# Interface swaps in a minibinder against a ParD-like antitoxin

Target, a ParD-like antitoxin of a type II toxin-antitoxin system from Mycobacteriales: MTDTADRVTRFAADLMDSAAAEGARQSRSAKQQLDHWARVGRAVSSQQSAARRKVEAALAGDTPLRDLTSEEGVVFNAEISAAIEESLARGNYGAALAARGVTTVALDDNGDIVQYRPDGSTSVLVSQQ

Starting minibinder, 77 residues: SSEFQRELNRAQLELSMNFDVLKEEPELSADEIEASLMDLILRAIHRIKDKYSPEQVQEYASALHQKIKALIAQLSQ

Backbone model:
């Protein structure tokens, strides 16, 4: 079923490429494939089941991952992978905080734990061991 | 493995030290501090996910999530 009034939005190029490839296998356009994935994802994420509640609790850090079944683990891993991709696409949260004048701490490319101050100065707090 | 444990310990230390700095910021809410720590977890998982099995990556993520919850609990007490 097609919406009577589609809306336009941008998607990441790699997601569009994946949708085009899978769509070709399924006799769908890339747009139709994204719509399909969205309907499946919406159905899975909106379940009111014990399994879904366990996955949500694990995502929140409230339930040990060892308590998940294999199938629940697959869903958990998919959620984490999506979150990683989203975080990488929007840039790190430390940069947003630095723009607000907040001191932050993070690993640098050398593996050192470094403090980043709003004035642009830095201090190595823990050297790579 | 000992290398895996060192990777985990270092990621936990990164979280603790970032938390120690952020908790001193009067304008940051607990939710904003947690969001910063969660972003660090996601980047930590990304750093190691190609070096270890999916089961080890799950163990790593679980330990870091538990660390975040422990740190954030300090703010409400």
């Amino acid at each position: 079923m097609t919406d009577t009034a589609d809306r336009v939005t941008r998607f990441a190029a790699d997601l569009m490429d994946s949708a085009a490839a899978e769509g070709a296998r399924q006799s769908r356009s890339a747009k139709q494939q994204l719509d399909h994935w969205a309907r499946v994802g919406r159905a899975v994420s909106s379940q009111q089941s014990a399994a879904r509640r366990k996955v949500e609790a694990a995502l929140a850090g409230d339930t040990p991952l060892r308590d998940l079944t294999s199938e629940e683990g697959v869903v958990f891993n998919a959620e984490i992978s999506a979150a990683i991709e989203e975080s990488l696409a929007r840039g790190n949260y430390g940069a947003a905080l630095a723009a607000r004048g907040v001191t932050t701490v993070a690993l640098d490319d050398n593996g050192d734990i470094v403090q980043y101050r709003p004035d642009g100065s830095t201090s190595v707090l823990v050297s790579q061991q | 493995s000992s290398e895996f444990q060192r990777e985990l310990n270092r990621a936990q230390l990164e979280l603790s030290m970032n938390f120690d700095v952020l908790k001193e910021e009067p304008e940051l809410s607990a939710d904003e501090i947690e969001a910063s720590l969660m972003d660090l977890i996601l980047r930590a998982i990304h750093r190691i996910k190609d070096k270890y099995s999916p089961e080890q990556v799950q163990e790593y993520a679980s330990a870091l999530h538990q660390k975040i919850k422990a740190l954030i609990a300090q703010l409400s007490q």

The binder's three helices met an extended site. Helix 1 lay along the target's C-terminal strands, around V105, L107 and I113. Helix 2 followed the mostly helical target stretch from A83 to R100, and helix 3 reached target L59, L65 and N77.

All structures and outcomes here were computed, not measured, with each design judged at its predicted interface. Each mutant was built on and compared with the incumbent, the best design up to that point.

## I45T

For I45T, the computed call was far worse. In helix 2, binder I45 had rested against target I84, whereas threonine made no consistent contact. Binder I41 now reached that residue, but the shorter, more polar side chain at 45 probably left this hydrophobic surface less well covered.

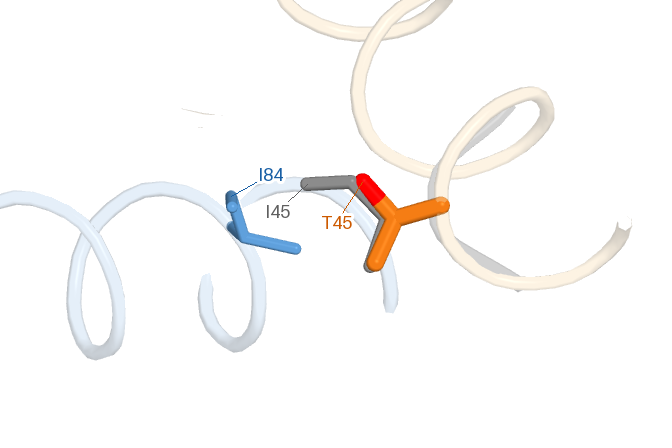
I45T beside target I84, with the old binder laid onto the new pose, the old side chain in gray, the new in orange and the target in blue. Only one of the repeated predictions is pictured each time, with dashes for its possible hydrogen bonds; the text goes by what most predictions agree on, which may be fewer bonds.

## E32I and L42K

With E32I and L42K made together, binding was predicted to be much poorer. In helix 2, binder E32 had formed a salt bridge with target R100, and binder L42 had nestled among target A83, I84 and S87. The mutant could not be placed reliably. Either losing the ion pair or putting a charge into a largely nonpolar patch could have been responsible.

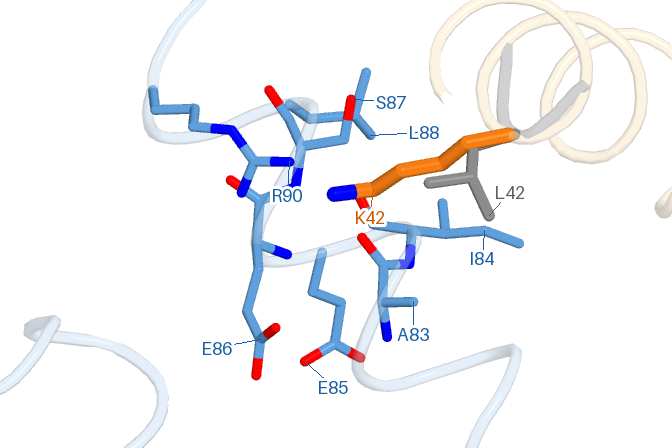
L42K, laid onto the earlier design's pose, near target A83, I84, S87 and L88.

## M17I

The M17I mutant was modelled as binding much less strongly than the incumbent. From helix 1, methionine had reached target I113, L125 and V126. Isoleucine kept target I113 and added V105 but lost the other two, suggesting that a short, branched side chain could not span the strands, however hydrophobic it was.

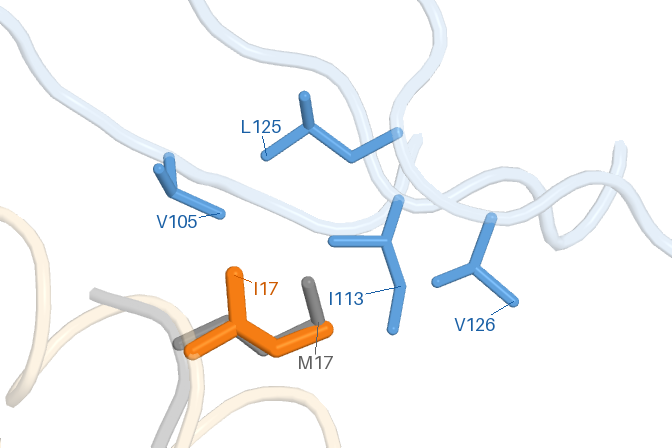
M17I among target V105, I113, L125 and V126.

## R10K and N18L

In this model, R10K with N18L left the design far worse at binding. In helix 1, binder R10 had hydrogen-bonded to the target backbone at G111, V126 and S127, and binder N18 had done so at target V105. No trustworthy pose emerged. Lysine offers fewer hydrogen-bond donors than arginine and the leucine side chain offers none, so either swap may have loosened the hold on the backbone.

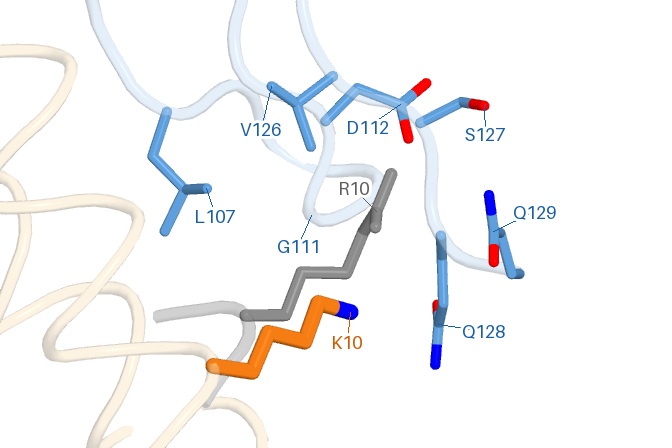
R10K with target L107, G111, V126, S127 and Q128.

## E25W and R47V

Checked in silico, E25W with R47V looked like a large downgrade. Binder E25, in the first loop, had touched target V102, and binder R47, in helix 2, had lain against target L107. The mutant's placement was uncertain, so the contacts could not distinguish added bulk at 25 from lost reach and charge at 47.

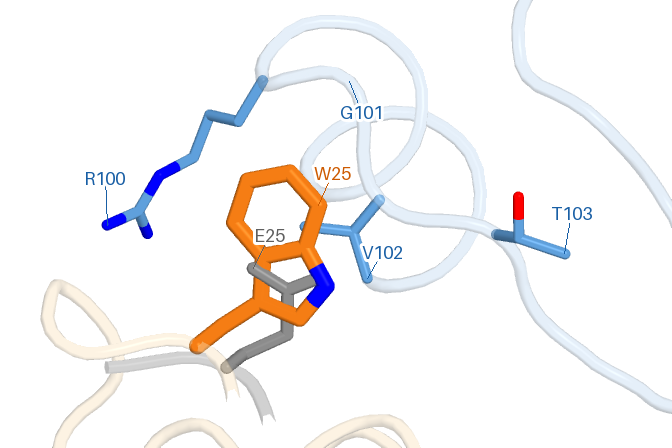
E25W near target R100, G101, V102 and T103.

## L28F and I45K

The computed call on L28F with I45K was far worse. Binder loop residue L28 had contacted target V102, and binder I45 had covered target I84. No reliable complex was obtained. Lysine would seem ill suited to the nonpolar site where threonine had also fared badly, although the bulkier phenylalanine may have contributed.

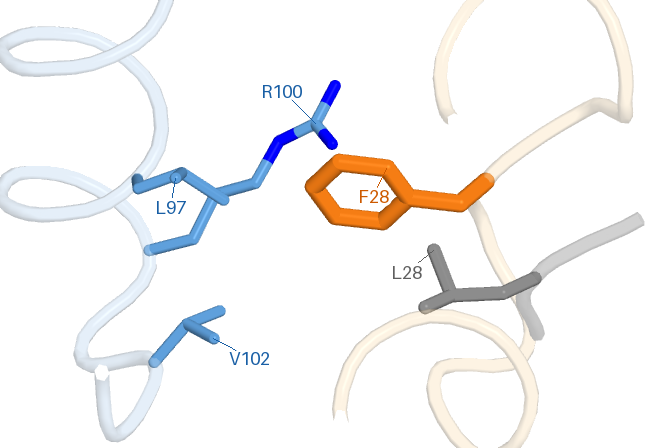
L28F near target L97, R100 and V102.

## E14D and R43A

Once E14D and R43A were made, binding was expected to be much poorer. Binder E14, in helix 1, had hydrogen-bonded to the backbone of target L107, and binder R43, in helix 2, to that of target S87 and G91. The mutant had no dependable pose. Both swaps shortened a side chain, possibly putting these backbone groups out of reach.

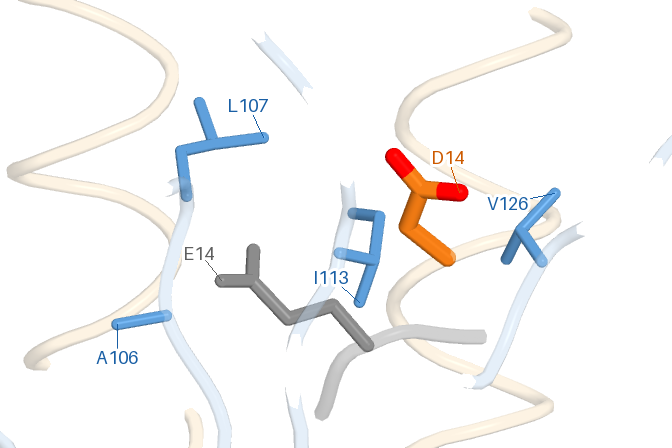
E14D with target A106, L107, I113 and V126.

## N18Y and E25N

The mutant carrying N18Y and E25N was predicted to bind much less strongly than the incumbent, still the starting design. Binder N18 had bonded to the backbone of target V105, and binder E25 had met target V102. The new pose was too uncertain to interpret. Tyrosine may have been too large beside the strand, but neither swap was tested alone.

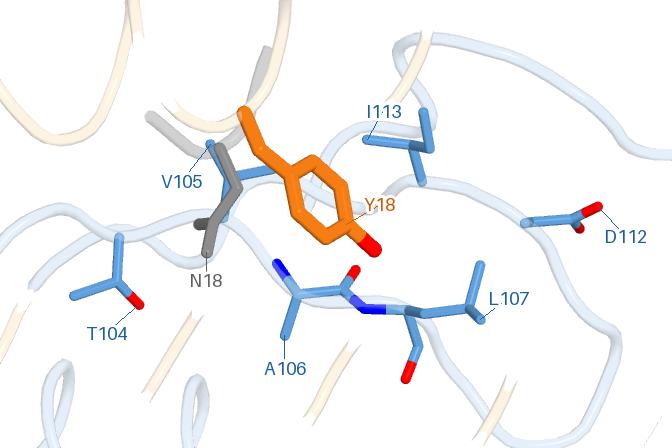
N18Y near target T104, V105, A106, L107 and I113.

## H65M

In this model, H65M left the design far better at binding, and the mutant became the incumbent. In helix 3, histidine had hydrogen-bonded to the backbone of target L59 and touched target G61. Methionine only grazed target A58 through G61 and I80, so its own contacts did not explain the gain.

Nearby, binder Q58 gained a hydrogen bond to the backbone of target G73, and binder A61 met target F76. Replacing a rigid polar ring with a flexible nonpolar chain may have let the helix settle more favorably.

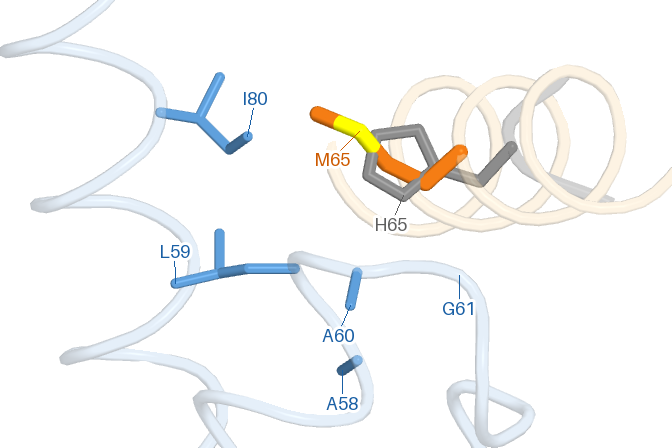
H65M with target A58, L59, A60, G61 and I80.

## E14A and Q58M

Checked in silico, E14A with Q58M looked like an upgrade, and both were carried forward alongside H65M. Binder A14 gave up the backbone hydrogen bond to target L107 but sat against target L107 and I113. In helix 3, binder M58 lost glutamine's hydrogen bonds while fitting against target L65, G73, F76 and N77. Nonpolar side chains plausibly suited both rather hydrophobic surroundings, although this mutant could not apportion the gain.

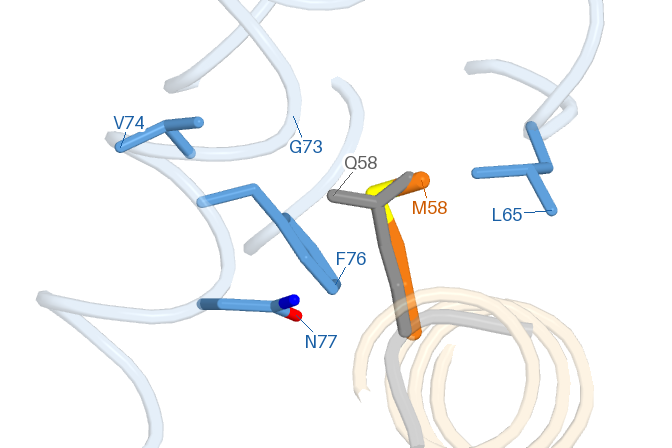
Q58M among target L65, G73, V74, F76 and N77.

## D39L and H46G

For D39L with H46G, the computed call was far worse. In helix 2, binder D39 had hydrogen-bonded to target S87 and touched Y93, while leucine met only target L88. Binder H46 had covered target I84 and L88, which glycine could not do. Either loss may have mattered, as may glycine's tendency to destabilize helices.

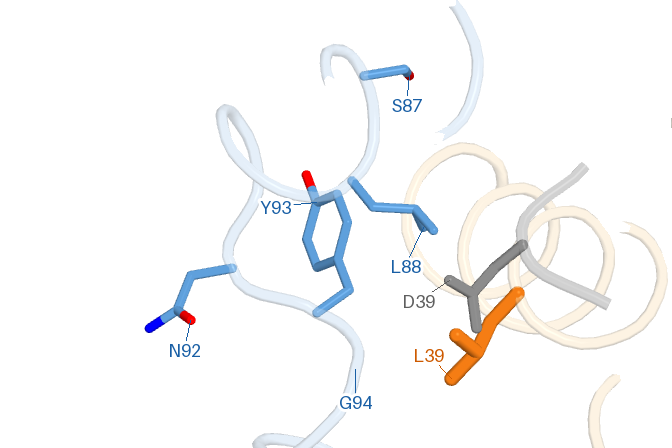
D39L with target S87, L88, N92, Y93 and G94.

## A44T

With A44T made, predicted binding was comparable, and the incumbent stayed. In helix 2, alanine had scarcely reached target L107. Threonine made fuller contact, but binder R47 lost target G111, and the two small changes may have offset each other.

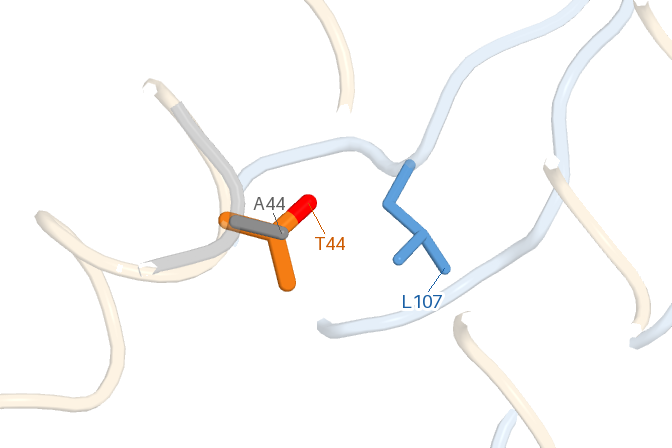
A44T beside target L107.

## A14V and M58Q

The mutant combining A14V and M58Q was modelled as binding about as strongly as the incumbent and was not retained. Binder V14 added target V105 and A106 to alanine's contacts, while binder Q58 restored the hydrogen bonds to target G73 and N77.

This mutant differed from the earlier H65M design only in having valine for glutamate at 14. That indirectly suggested that a small nonpolar residue there was useful and that methionine at 58 was not essential.

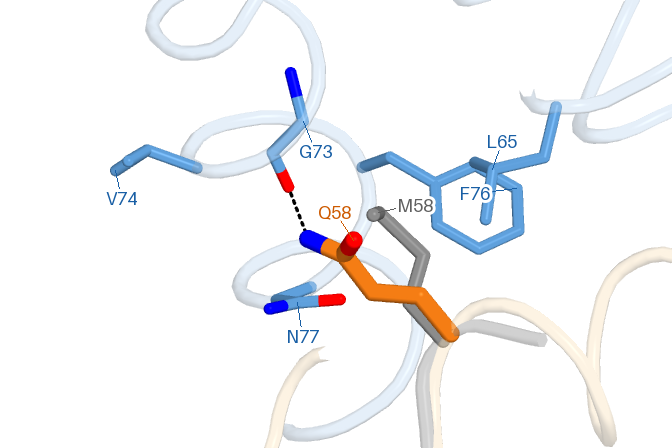
M58Q among target L65, G73, V74, F76 and N77.

## N18H

In this model, N18H left the design no better or worse at binding, so asparagine stayed. Histidine preserved the hydrogen bond to the backbone of target V105 and also touched target T104. A compact polar side chain able to make that bond appeared to be sufficient.

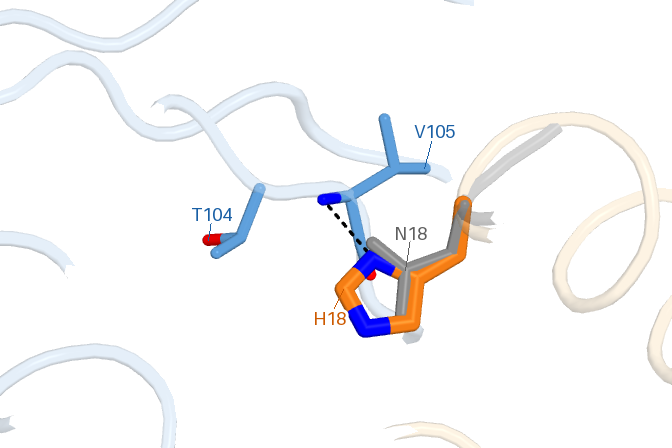
N18H beside target T104 and V105.

## A35V and R43A

Checked in silico, A35V with R43A looked like a large downgrade. In helix 2, binder V35 kept target Y93 and added R90. Binder A43 lost arginine's bonds to the backbone of target S87 and G91, and binder D39 also lost its bond to target S87. R43A had now appeared in two much poorer mutants, which implicated the arginine without isolating it.

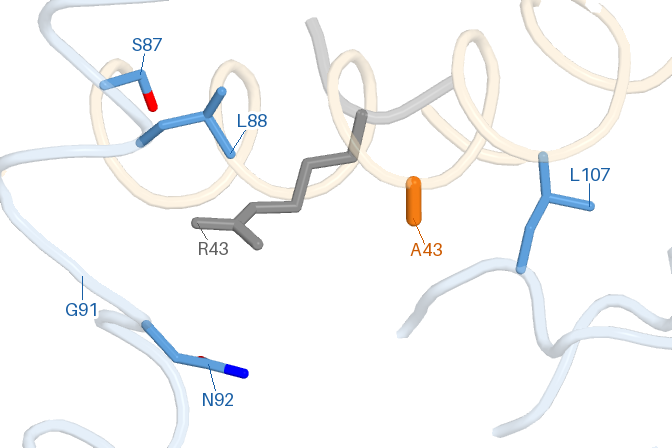
R43A with target S87, L88, G91, N92 and L107.

## A14W

The computed call on A14W was far worse. Tryptophan touched target V105, A106, L107 and I113 and hydrogen-bonded to the V105 backbone. However, binder R10, L40 and R47 lost their respective contacts with target I113, A106 and G111. Although other contacts formed along helix 2, the large ring probably disturbed the fit around the target strands.

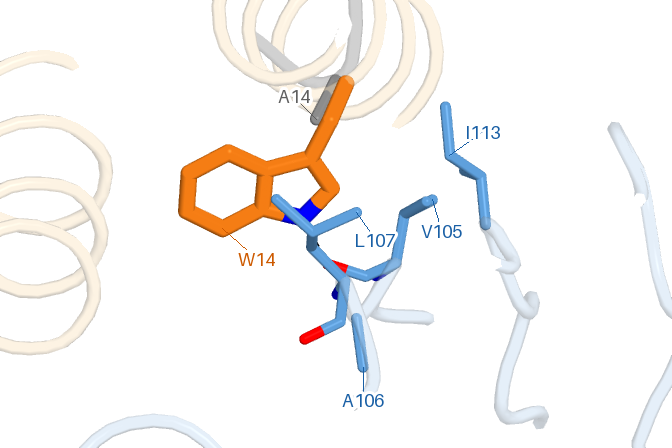
A14W among target V105, A106, L107 and I113.

## Q66E

With Q66E made, binding was expected to be comparable, and the swap was not kept. Both side chains lay against target G61 from helix 3, and the added negative charge found no new partner.

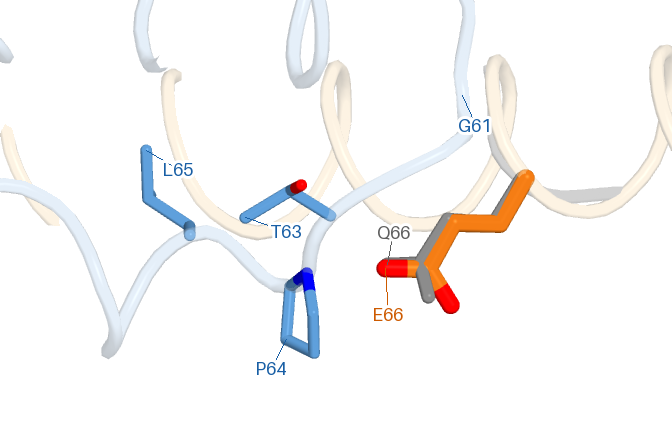
Q66E near target G61, T63, P64 and L65.

## E32T and K69R

The mutant with E32T and K69R was predicted to bind about as strongly as the incumbent, which remained. Binder T32 lost the salt bridge to target R100. In helix 3, binder R69 kept lysine's salt bridge to target D62 and added a bond to the backbone of target A60. Either the effects cancelled or the ion pair at 32 mattered little, which would point toward L42K as the main problem in the earlier mutant with E32I.

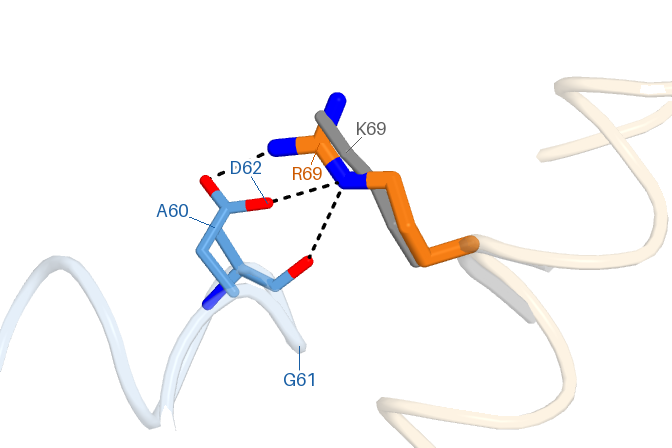
K69R with target A60, G61 and D62.

## E59S and S62D

In this model, E59S with S62D left binding essentially unchanged, and neither was carried forward. In helix 3, binder S59 lost glutamate's contact with target L65. Binder D62 kept serine's bond to that residue's backbone, reached target P64 and formed a salt bridge with target R66. Contacts lost by binder I45, M58 and A61 may have helped cancel these gains.

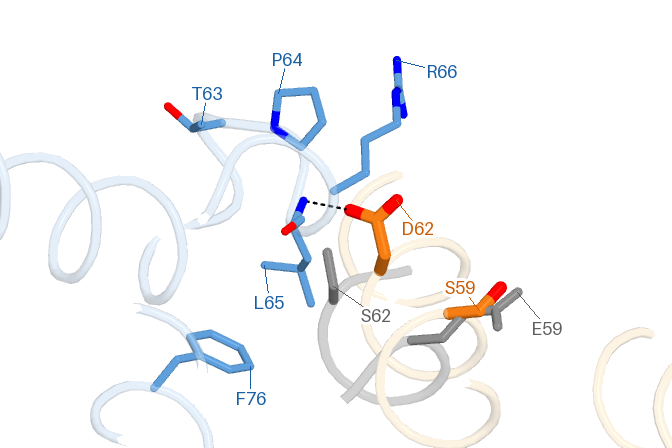
S62D and E59S near target T63, P64, L65, R66 and F76.

## The final design

The best design carried E14A, Q58M and H65M. Its interface was confidently modelled, and it was predicted to bind far better than the start.

Final sequence: SSEFQRELNRAQLALSMNFDVLKEEPELSADEIEASLMDLILRAIHRIKDKYSPEQVMEYASALMQKIKALIAQLSQ

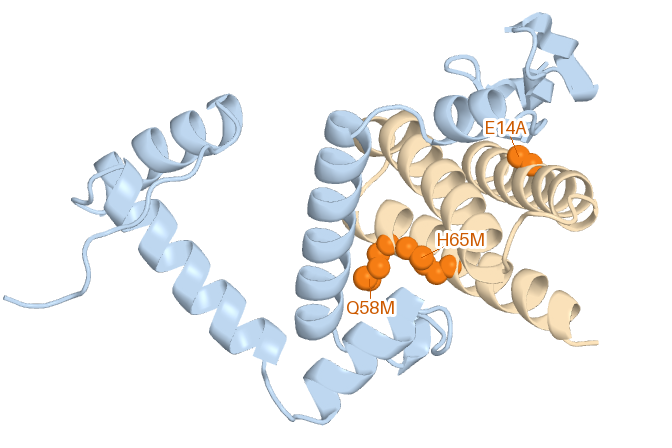
The final complex, with the target in pale blue, the binder in pale orange and the side chains changed by E14A, Q58M and H65M as orange spheres.

## What the target wants from a binder

Along the target strands, the predictions favored a small nonpolar residue at binder position 14 and a long, flexible methionine at 17. Tryptophan at 14 and isoleucine at 17 were each very costly alone. Side chains that bonded to the target backbone also appeared worth keeping: arginine at binder positions 10 and 43, and asparagine or histidine at 18. The evidence for their importance came from paired swaps.

Against target I84, S87 and L88, the predictions favored hydrophobic binder I45 and, less directly, binder L42, the hydrogen-bonding D39 and the H46 ring. They argued against threonine at 45 and, in paired swaps, against lysine at 42 or 45 and glycine at 46.

In helix 3, methionine in place of histidine at 65 gave the clearest predicted gain, while both methionine and glutamine appeared workable at 58. The polar swaps tried at binder positions 32, 59, 62, 66 and 69 made little net difference. Overall, the predictions favored side chains sized to the target's hydrophobic patches, and added contacts or salt bridges were no guarantee of improvement.